Mutating a minibinder against a Bifidobacterium UPF0102 protein

Target, UPF0102 protein CQR46_0717 (possibly one domain of it): MTIATPVSPAIRTLDDAHSDLTFAQWSHRLTDPTLPARTLGRYGEAATCQWLRERSWHILDVNWRTRYGEIDIIALTPHRTIVFMEVKTRRTTRYGLPQEAVHPAKQMNLRRAATQWLTQQTPKVPHIGIRFDVMAVQVHGDEVHMHHIPEAF

Starting binder, 94 residues: NKKRLIKKFKKLIKKLFKRSPKLKKRIRKLLGNLGVVDPNIDNIDDVDFSGFDVLDILDVILVLKNFLESIGIDDVDFSEFDEIFSEEEASAFQ

A model of the two together, with the target as the first chain:
Amino acid sequence: MTIATPVSPAIRTLDDAHSDLTFAQWSHRLTDPTLPARTLGRYGEAATCQWLRERSWHILDVNWRTRYGEIDIIALTPHRTIVFMEVKTRRTTRYGLPQEAVHPAKQMNLRRAATQWLTQQTPKVPHIGIRFDVMAVQVHGDEVHMHHIPEAF
Amino acid sequence: NKKRLIKKFKKLIKKLFKRSPKLKKRIRKLLGNLGVVDPNIDNIDDVDFSGFDVLDILDVILVLKNFLESIGIDDVDFSEFDEIFSEEEASAFQ
């Protein structure tokens, strides 16, 4: 019985954000070598949204802009952690793990943007914590590799 | 106005930290994620607010309030901040 739990009615999601294609379909589009850098980034964000949805995350917001900067994806884990996620998409010819550090000045700007997002939700999003993650999307030929870095900063 | 706000905030945090070690850990993690607490600072009195304006600090207080409510802690009195919130609202409408 879930009628005594207000969480579901209180959660706003962007159920259709990037949901017109599956993760597999977005991944296929990422392998197009003719994509301009801006489009590659947008497709990486779309693929990431679908990757998260397949793992039962809820997408709360995308491309949230403040005076401090932009947060690529804001999502809720199945365990009720709000995750502010940066997506880094790149085409690579090298094997190995990417360097996905977020510059300290950007880290602070993202924390301030997240603080503003948290104050602006109506209704409030019930949660047990917040976290900052990175998703590194590597496109290598016809393969797409998703490297989720939880608690990246 | 900022010094008064910081003093009240630090006093509230110390009170919350005394309630339980588990709550202390959760609040420290939240404040760290909001950029308020350096992970190497154990004492709230050592926290530096020089990079925060009054509105930034008020946002942090509101996030903390909503977080506590989300984890089932609704017996904390935030009314001591009401006057400061009202003063800033009035200024913002000028």
């Amino acid at each position: 019985m879930t009628i005594a739990t207000p969480v579901s009615p209180a959660i706003r999601t962007l159920d259709d954000a990037h949901s017109d294609l599956t993760f597999a379909q977005w991944s296929h589009r990422l392998t197009d070598p003719t994509l301009p850098a801006r489009t590659l980034g947008r497709y990486g964000e779309a693929a990431t949204c679908q990757w998260l949805r397949e793992r039962s995350w809820h997408i709360l917001d995308v491309n949230w802009r403040t005076r401090y900067g932009e947060i690529d994806i804001i999502a809720l884990t199945p365990h009720r952690t709000i995750v502010f996620m940066e997506v880094k998409t790149r085409r690579t010819t090298r094997y190995g793990l990417p360097q996905e550090a977020v510059h300290p000045a950007k880290q602070m700007n993202l924390r301030r943007a997240a603080t503003q997002w948290l104050t602006q939700q109506t209704p409030k999003v019930p949660h047990i914590g917040i976290r900052f993650d990175v998703m590194a999307v590597q496109v290598h030929g016809d393969e797409v590799h998703m490297h989720h870095i939880p608690e990246a900063f | 106005n900022k010094k008064r706000l910081i003093k009240k905030f630090k006093k509230l945090i110390k009170k919350l930290f005394k309630r339980s070690p588990k709550l202390k850990k959760r609040i420290r993690k939240l404040l760290g994620n909001l950029g308020v607490v350096d992970p190497n600072i154990d004492n709230i009195d050592d926290v530096d607010f020089s990079g925060f304006d009054v509105l930034d600090i008020l946002d942090v207080i509101l996030v903390l309030k909503n977080f506590l409510e989300s984890i089932g802690i609704d017996d904390v009195d935030f009314s001591e901040f009401d006057e400061i919130f009202s003063e800033e609202e009035a200024s913002a409408f000028q």

The target site combines helical residues (M108, R111, R112, T115, Q116, L118, T119), strand residues (G129 to F132) and loops (R67, Y68, K124 to I128, E151). The binder meets it with helices 2 and 3 and the loop between them. All structures and binding effects here are computed, not measured, and may be mistaken.

1. Q: Binder N33 (helix 2) hydrogen-bonds with target R111 and I130 and lies against I130, while binder E69 (helix 3) forms a salt bridge with target K124. What is the expected binding outcome of N33->Y with E69->Y? A: Probably greatly diminished binding. No reliable complex emerges. Crowding at 33 or the lost charge at 69 could be responsible.

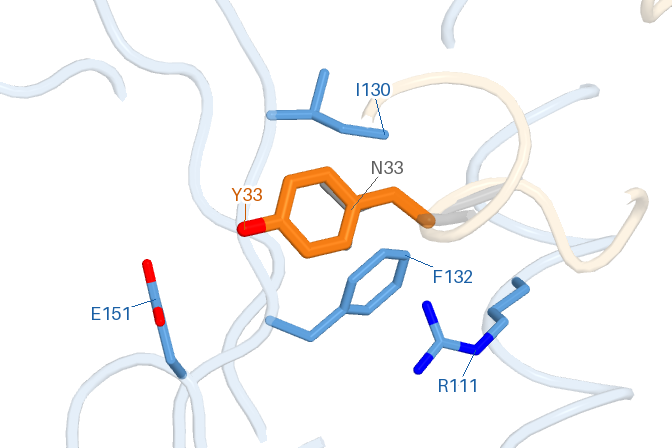
N33->Y near target R111, I130, F132 and E151, with the old side chain gray, the new one orange and target residues blue. In every panel, a dashed line is a polar contact in that particular model; the text goes by what most predictions agree on, which may be fewer bonds.

2. Q: Binder K29 (helix 2) pairs with target E151, and binder F67 (helix 3) rests on target I128. Would K29->Q with F67->Y be predicted to weaken or strengthen the grip? A: Weaken it sharply, leaving the binder's placement uncertain. Glutamine gives up a charge pair and tyrosine brings a hydroxyl to a nonpolar contact, so either may hurt.

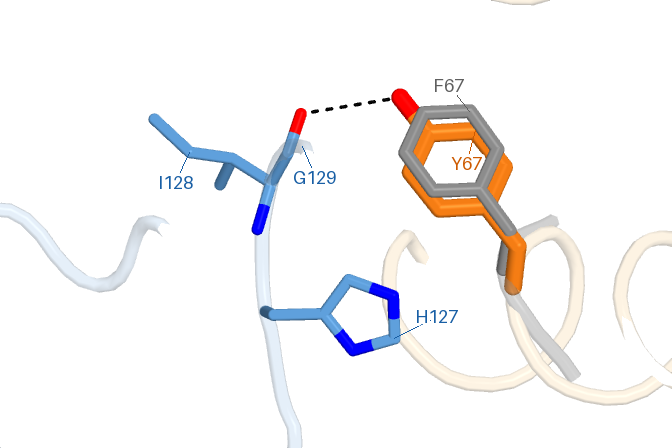
F67->Y near target H127, I128 and G129.

3. Q: Binder L30 (helix 2) leans on target I130. Imagine changing only L30->F. How would modelled affinity compare with the best design so far? A: It is higher, and L30->F is carried forward. F30 keeps the I130 contact, and binder L34 now joins it. The broader ring probably fills out the hydrophobic cluster around this strand residue.

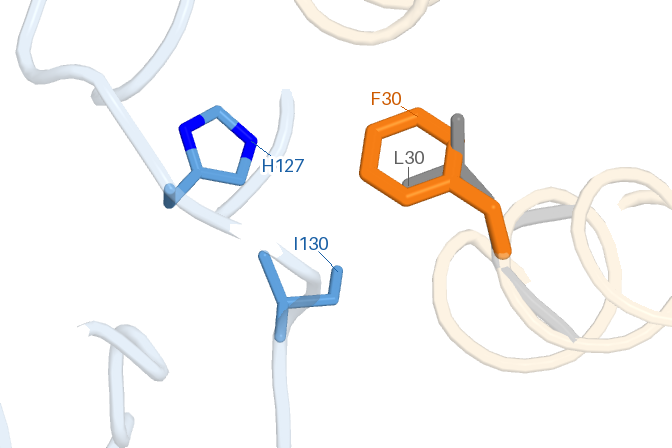
L30->F near target H127 and I130.

4. Q: Binder N33 bonds with target R111 and I130, and binder V63 (helix 3) sits against target L118 and T119. What is the expected outcome of N33->F with V63->M? A: Probably much poorer binding. F33 touches target R111, I130 and F132, and M63 meets T115 and Q116, but the binder shifts. Its R26, K29 and F30 lose target I128, E151 and I130, respectively. Added bulk at either position may displace it.

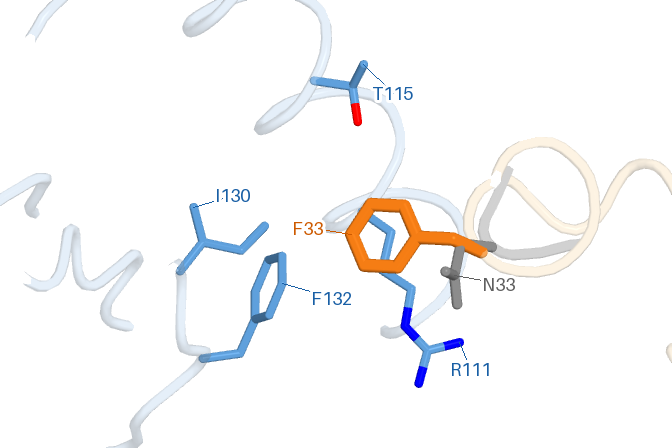
N33->F near target R111, T115, I130 and F132.

5. Q: Binder F52, in the loop, grazes target R112. Does F52->G weaken or strengthen the predicted grip? A: It weakens it. G52 makes no lasting contact. Binder G51 loses its bond to target R112, and binder D53 and D56 part from target R67, despite gains at target K124 and P126. The ring may help hold the loop in shape.

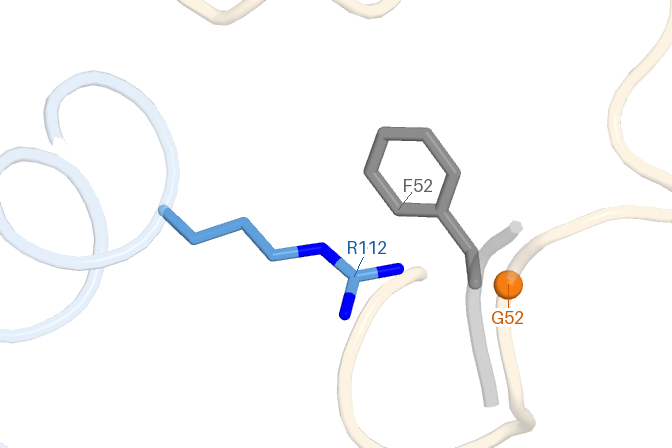
F52->G near target R112.

6. Q: Binder L34 (helix 2) contacts target I130, and binder N66 (helix 3) contacts target K124. With L34->F and N66->Q, how would computed affinity compare? A: It is far lower, with no dependable binding pose. The ring may not fit beside binder F30, though the longer glutamine cannot be ruled out.

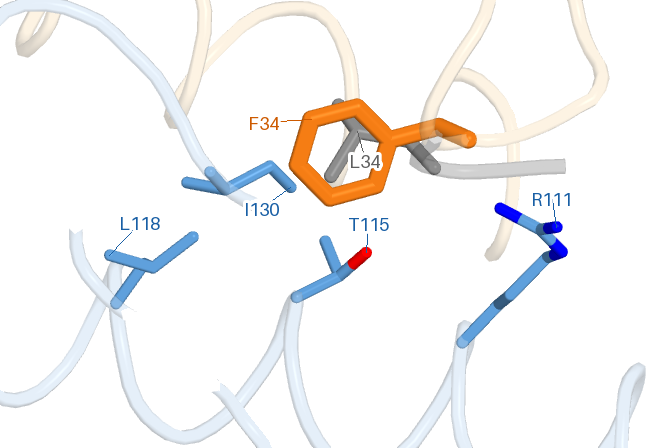
L34->F near target R111, T115, L118 and I130.

7. Q: Binder N33 bonds with target R111 and with the backbone of target I130. What is the expected outcome of N33->T? A: Probably unchanged binding, and it is not adopted here. T33 retains the backbone hydrogen bond with R111 and nestles against I130 and F132, perhaps making up for the lost bond to I130. The binder's salt bridges to target R67 also disappear, at no evident net cost.

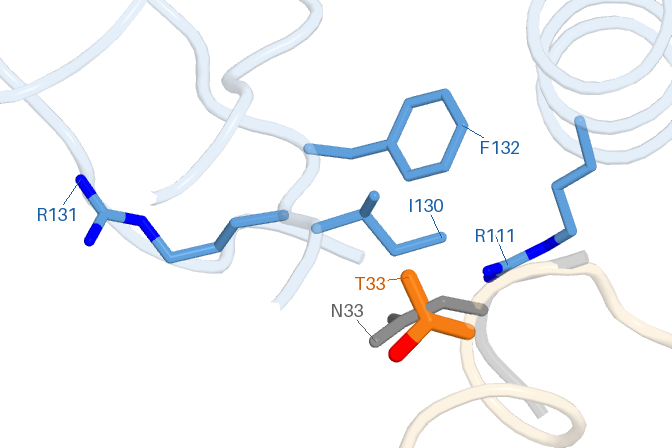
N33->T near target R111, I130, R131 and F132.

8. Q: Binder G35, in the loop after helix 2, brushes target M108 and R111. Is G35->M predicted to loosen or tighten the grip? A: Loosen it greatly. M35 only skims M108, binder V36 moves against M108 and R111, and binder D56 loses target R67. These changes hardly explain so large a drop. The turn may need a backbone shape that glycine adopts most easily.

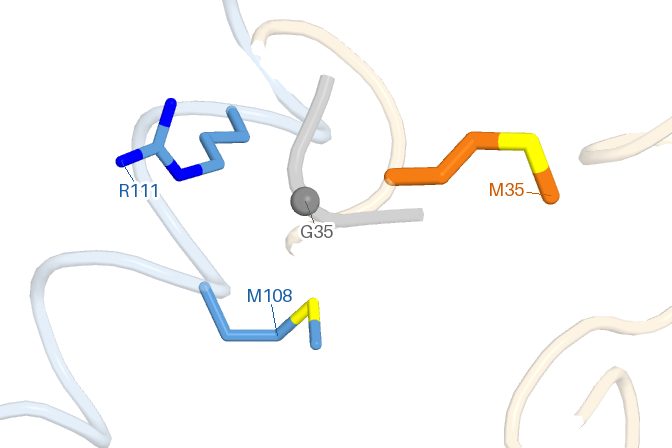
G35->M near target M108 and R111.

9. Q: Binder D53, in the loop, forms a salt bridge with target R67. Picture a version differing only by D53->Y. How would its modelled affinity compare? A: It is lower. Y53 finds no stable partner, and binder D56 also loses R67. An acid probably suits this arginine-rich patch, but step 7 tolerates losing the same bridges, so contacts are only part of the explanation.

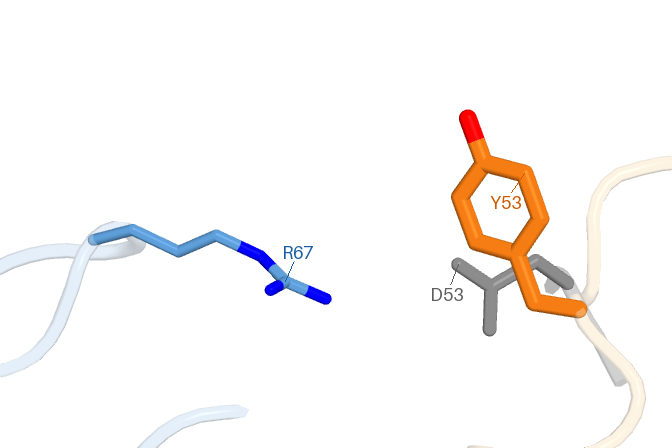
D53->Y near target R67.

10. Q: Binder G51 (loop) makes a backbone hydrogen bond with target R112, and binder D59 (helix 3) lies on target T119. What is the expected outcome of G51->Y with D59->T? A: Probably greatly diminished binding. Y51 has no persistent contact, T59 scarcely reaches target T115 and T119, and the bridges to target R67 vanish. Replacing glycine may distort the loop, but neither mutation is tested alone.

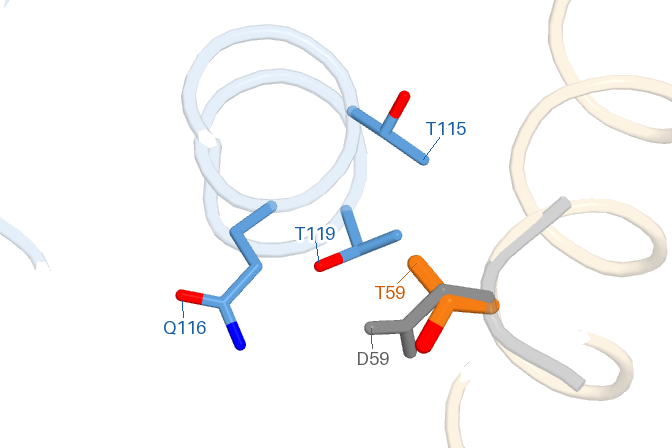
D59->T near target T115, Q116 and T119.

11. Q: Binder N33 bonds with target R111 and I130, and binder V63 touches target L118 and T119. Would N33->T with V63->A weaken or strengthen the predicted grip? A: Strengthen it, and both join F30 in the best design so far. T33 behaves as in step 7, and A63 keeps L118. Binder L34 gains target T115 and binder S70 gains target P126 and H127, while binder D59 eases off T119. Since N33->T alone is neutral, alanine probably helps, perhaps together with T33, by letting helix 3 settle closer.

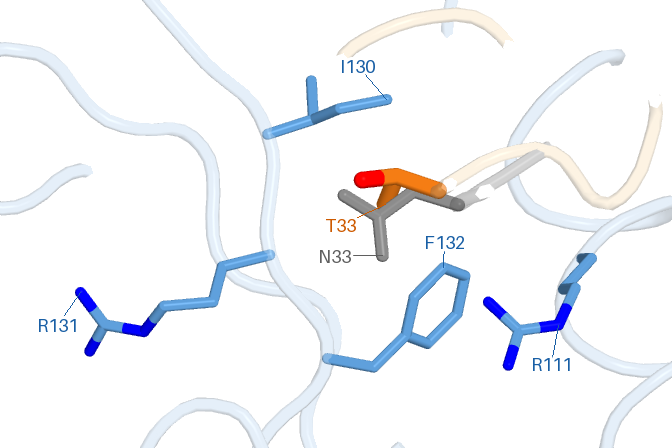
N33->T near target R111, I130, R131 and F132.

12. Q: Binder D59 now only grazes target T115, Q116 and T119. With just D59->L, how would computed affinity compare? A: It is comparable, so D59 stays. L59 rests on T119, but the extra nonpolar contact seems to add little.

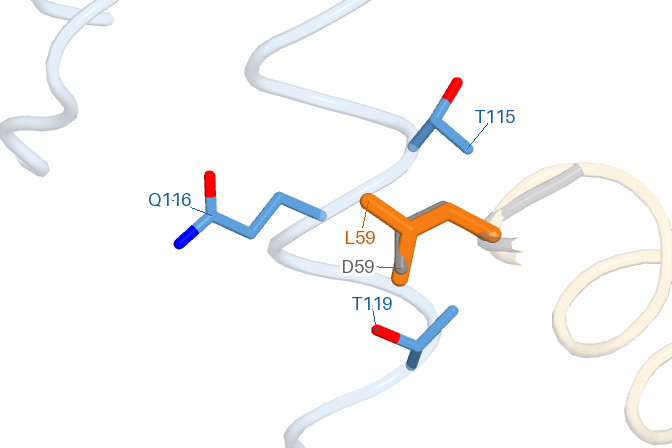
D59->L near target T115, Q116 and T119.

13. Q: Binder F52 now lies against target R112. Binder D56 (helix 3) forms salt bridges with target R67 and R112 and hydrogen-bonds to target Y68. What is the expected outcome of F52->Y with D56->E? A: Probably far weaker binding, with no trustworthy pose. Both changes are chemically modest, yet the added hydroxyl or the longer acid may not fit around R112.

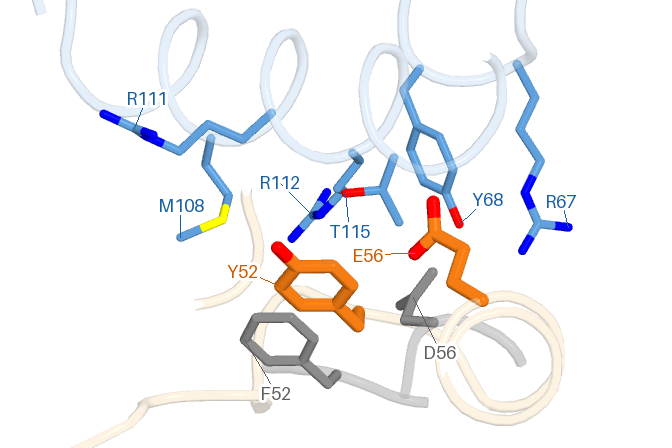
F52->Y and D56->E near target R67, Y68, R111 and R112.

14. Q: Binder D56 engages target R67, Y68 and R112, and binder A63 touches target L118. Do D56->F and A63->M weaken or strengthen the modelled grip? A: They weaken it severely, and no convincing complex forms. Phenylalanine cannot replace the acid's polar bonds, and methionine may crowd the target helix. Their effects cannot be separated.

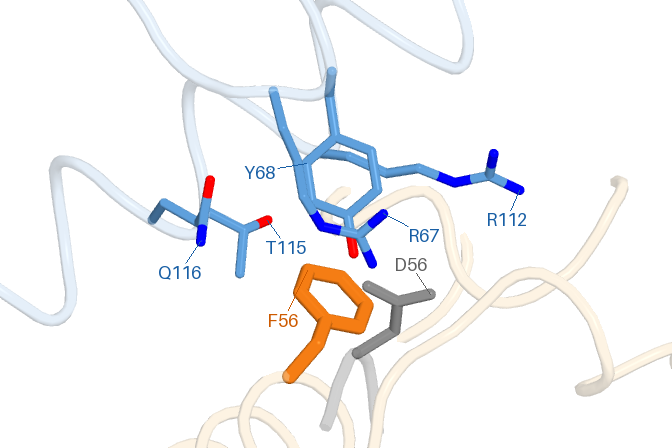
D56->F near target R67, Y68, R112, T115 and Q116.

15. Q: Binder L34 sits against target T115 and I130. Imagine changing only L34->E. How would predicted affinity compare? A: It is much lower, and the binder has no well-defined placement. Burying a charge in this largely nonpolar spot is the likely cost.

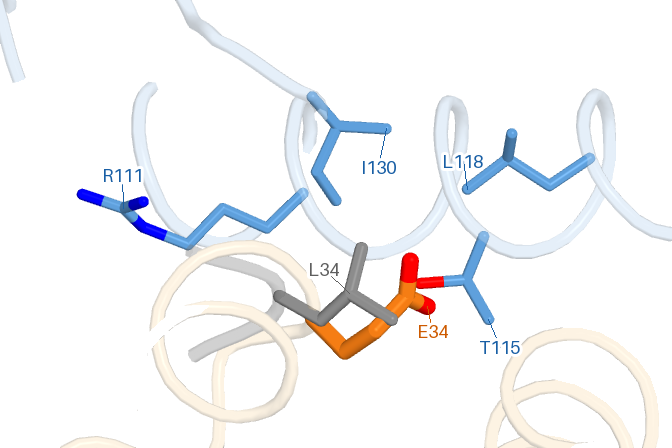
L34->E near target R111, T115, L118 and I130.

16. Q: Binder D56 engages target R67, Y68 and R112, while binder I73, in a loop, has no regular target contact. What is the expected outcome of D56->E with I73->V? A: Probably unchanged binding, so neither is kept. E56 preserves the polar bonds and also leans on Y68, while V73 stays clear of the target. Either acid seems acceptable, which casts suspicion on F52->Y in step 13 without proving it responsible.

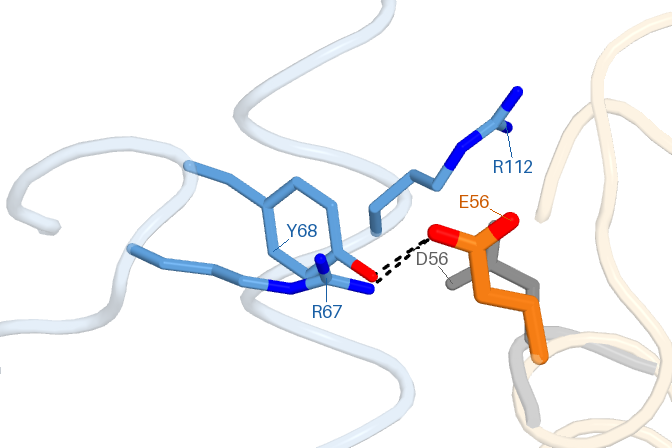
D56->E near target R67, Y68 and R112.

The best design overall comes from step 11. It carries L30->F, N33->T and V63->A, has a confidently modelled interface, and is predicted to bind better than the start.

Final binder: NKKRLIKKFKKLIKKLFKRSPKLKKRIRKFLGTLGVVDPNIDNIDDVDFSGFDVLDILDVILALKNFLESIGIDDVDFSEFDEIFSEEEASAFQ

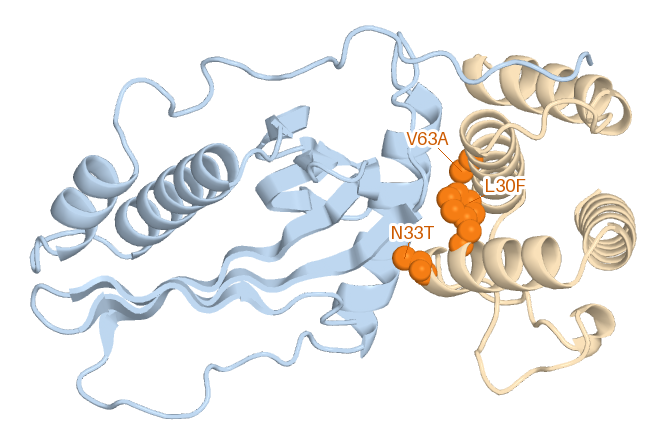
The whole final complex, with the target pale blue, the binder pale orange and side chains that differ from the start as orange spheres.

The predictions favor a hydrophobic cluster on target I130, made of binder F30 and L34 with compact threonine or asparagine at 33. They favor a small residue at binder 63, facing target L118. Around target R67, Y68 and R112, they favor binder D53 and an acid at 56, with G51 and F52 in the loop. Binder 59 accepts aspartate or leucine. Binder R26, K29, N66, F67 and S70 complete the interface along target P126 to I128, K124 and E151, though none is tested alone.

The predictions disfavor a charge at binder 34, methionine in place of G35, and loss of the F52 ring or the D53 acid. Aromatic residues at 33, 34, 51 or 56 and methionine at 63 also look risky, but that evidence comes only from paired mutations.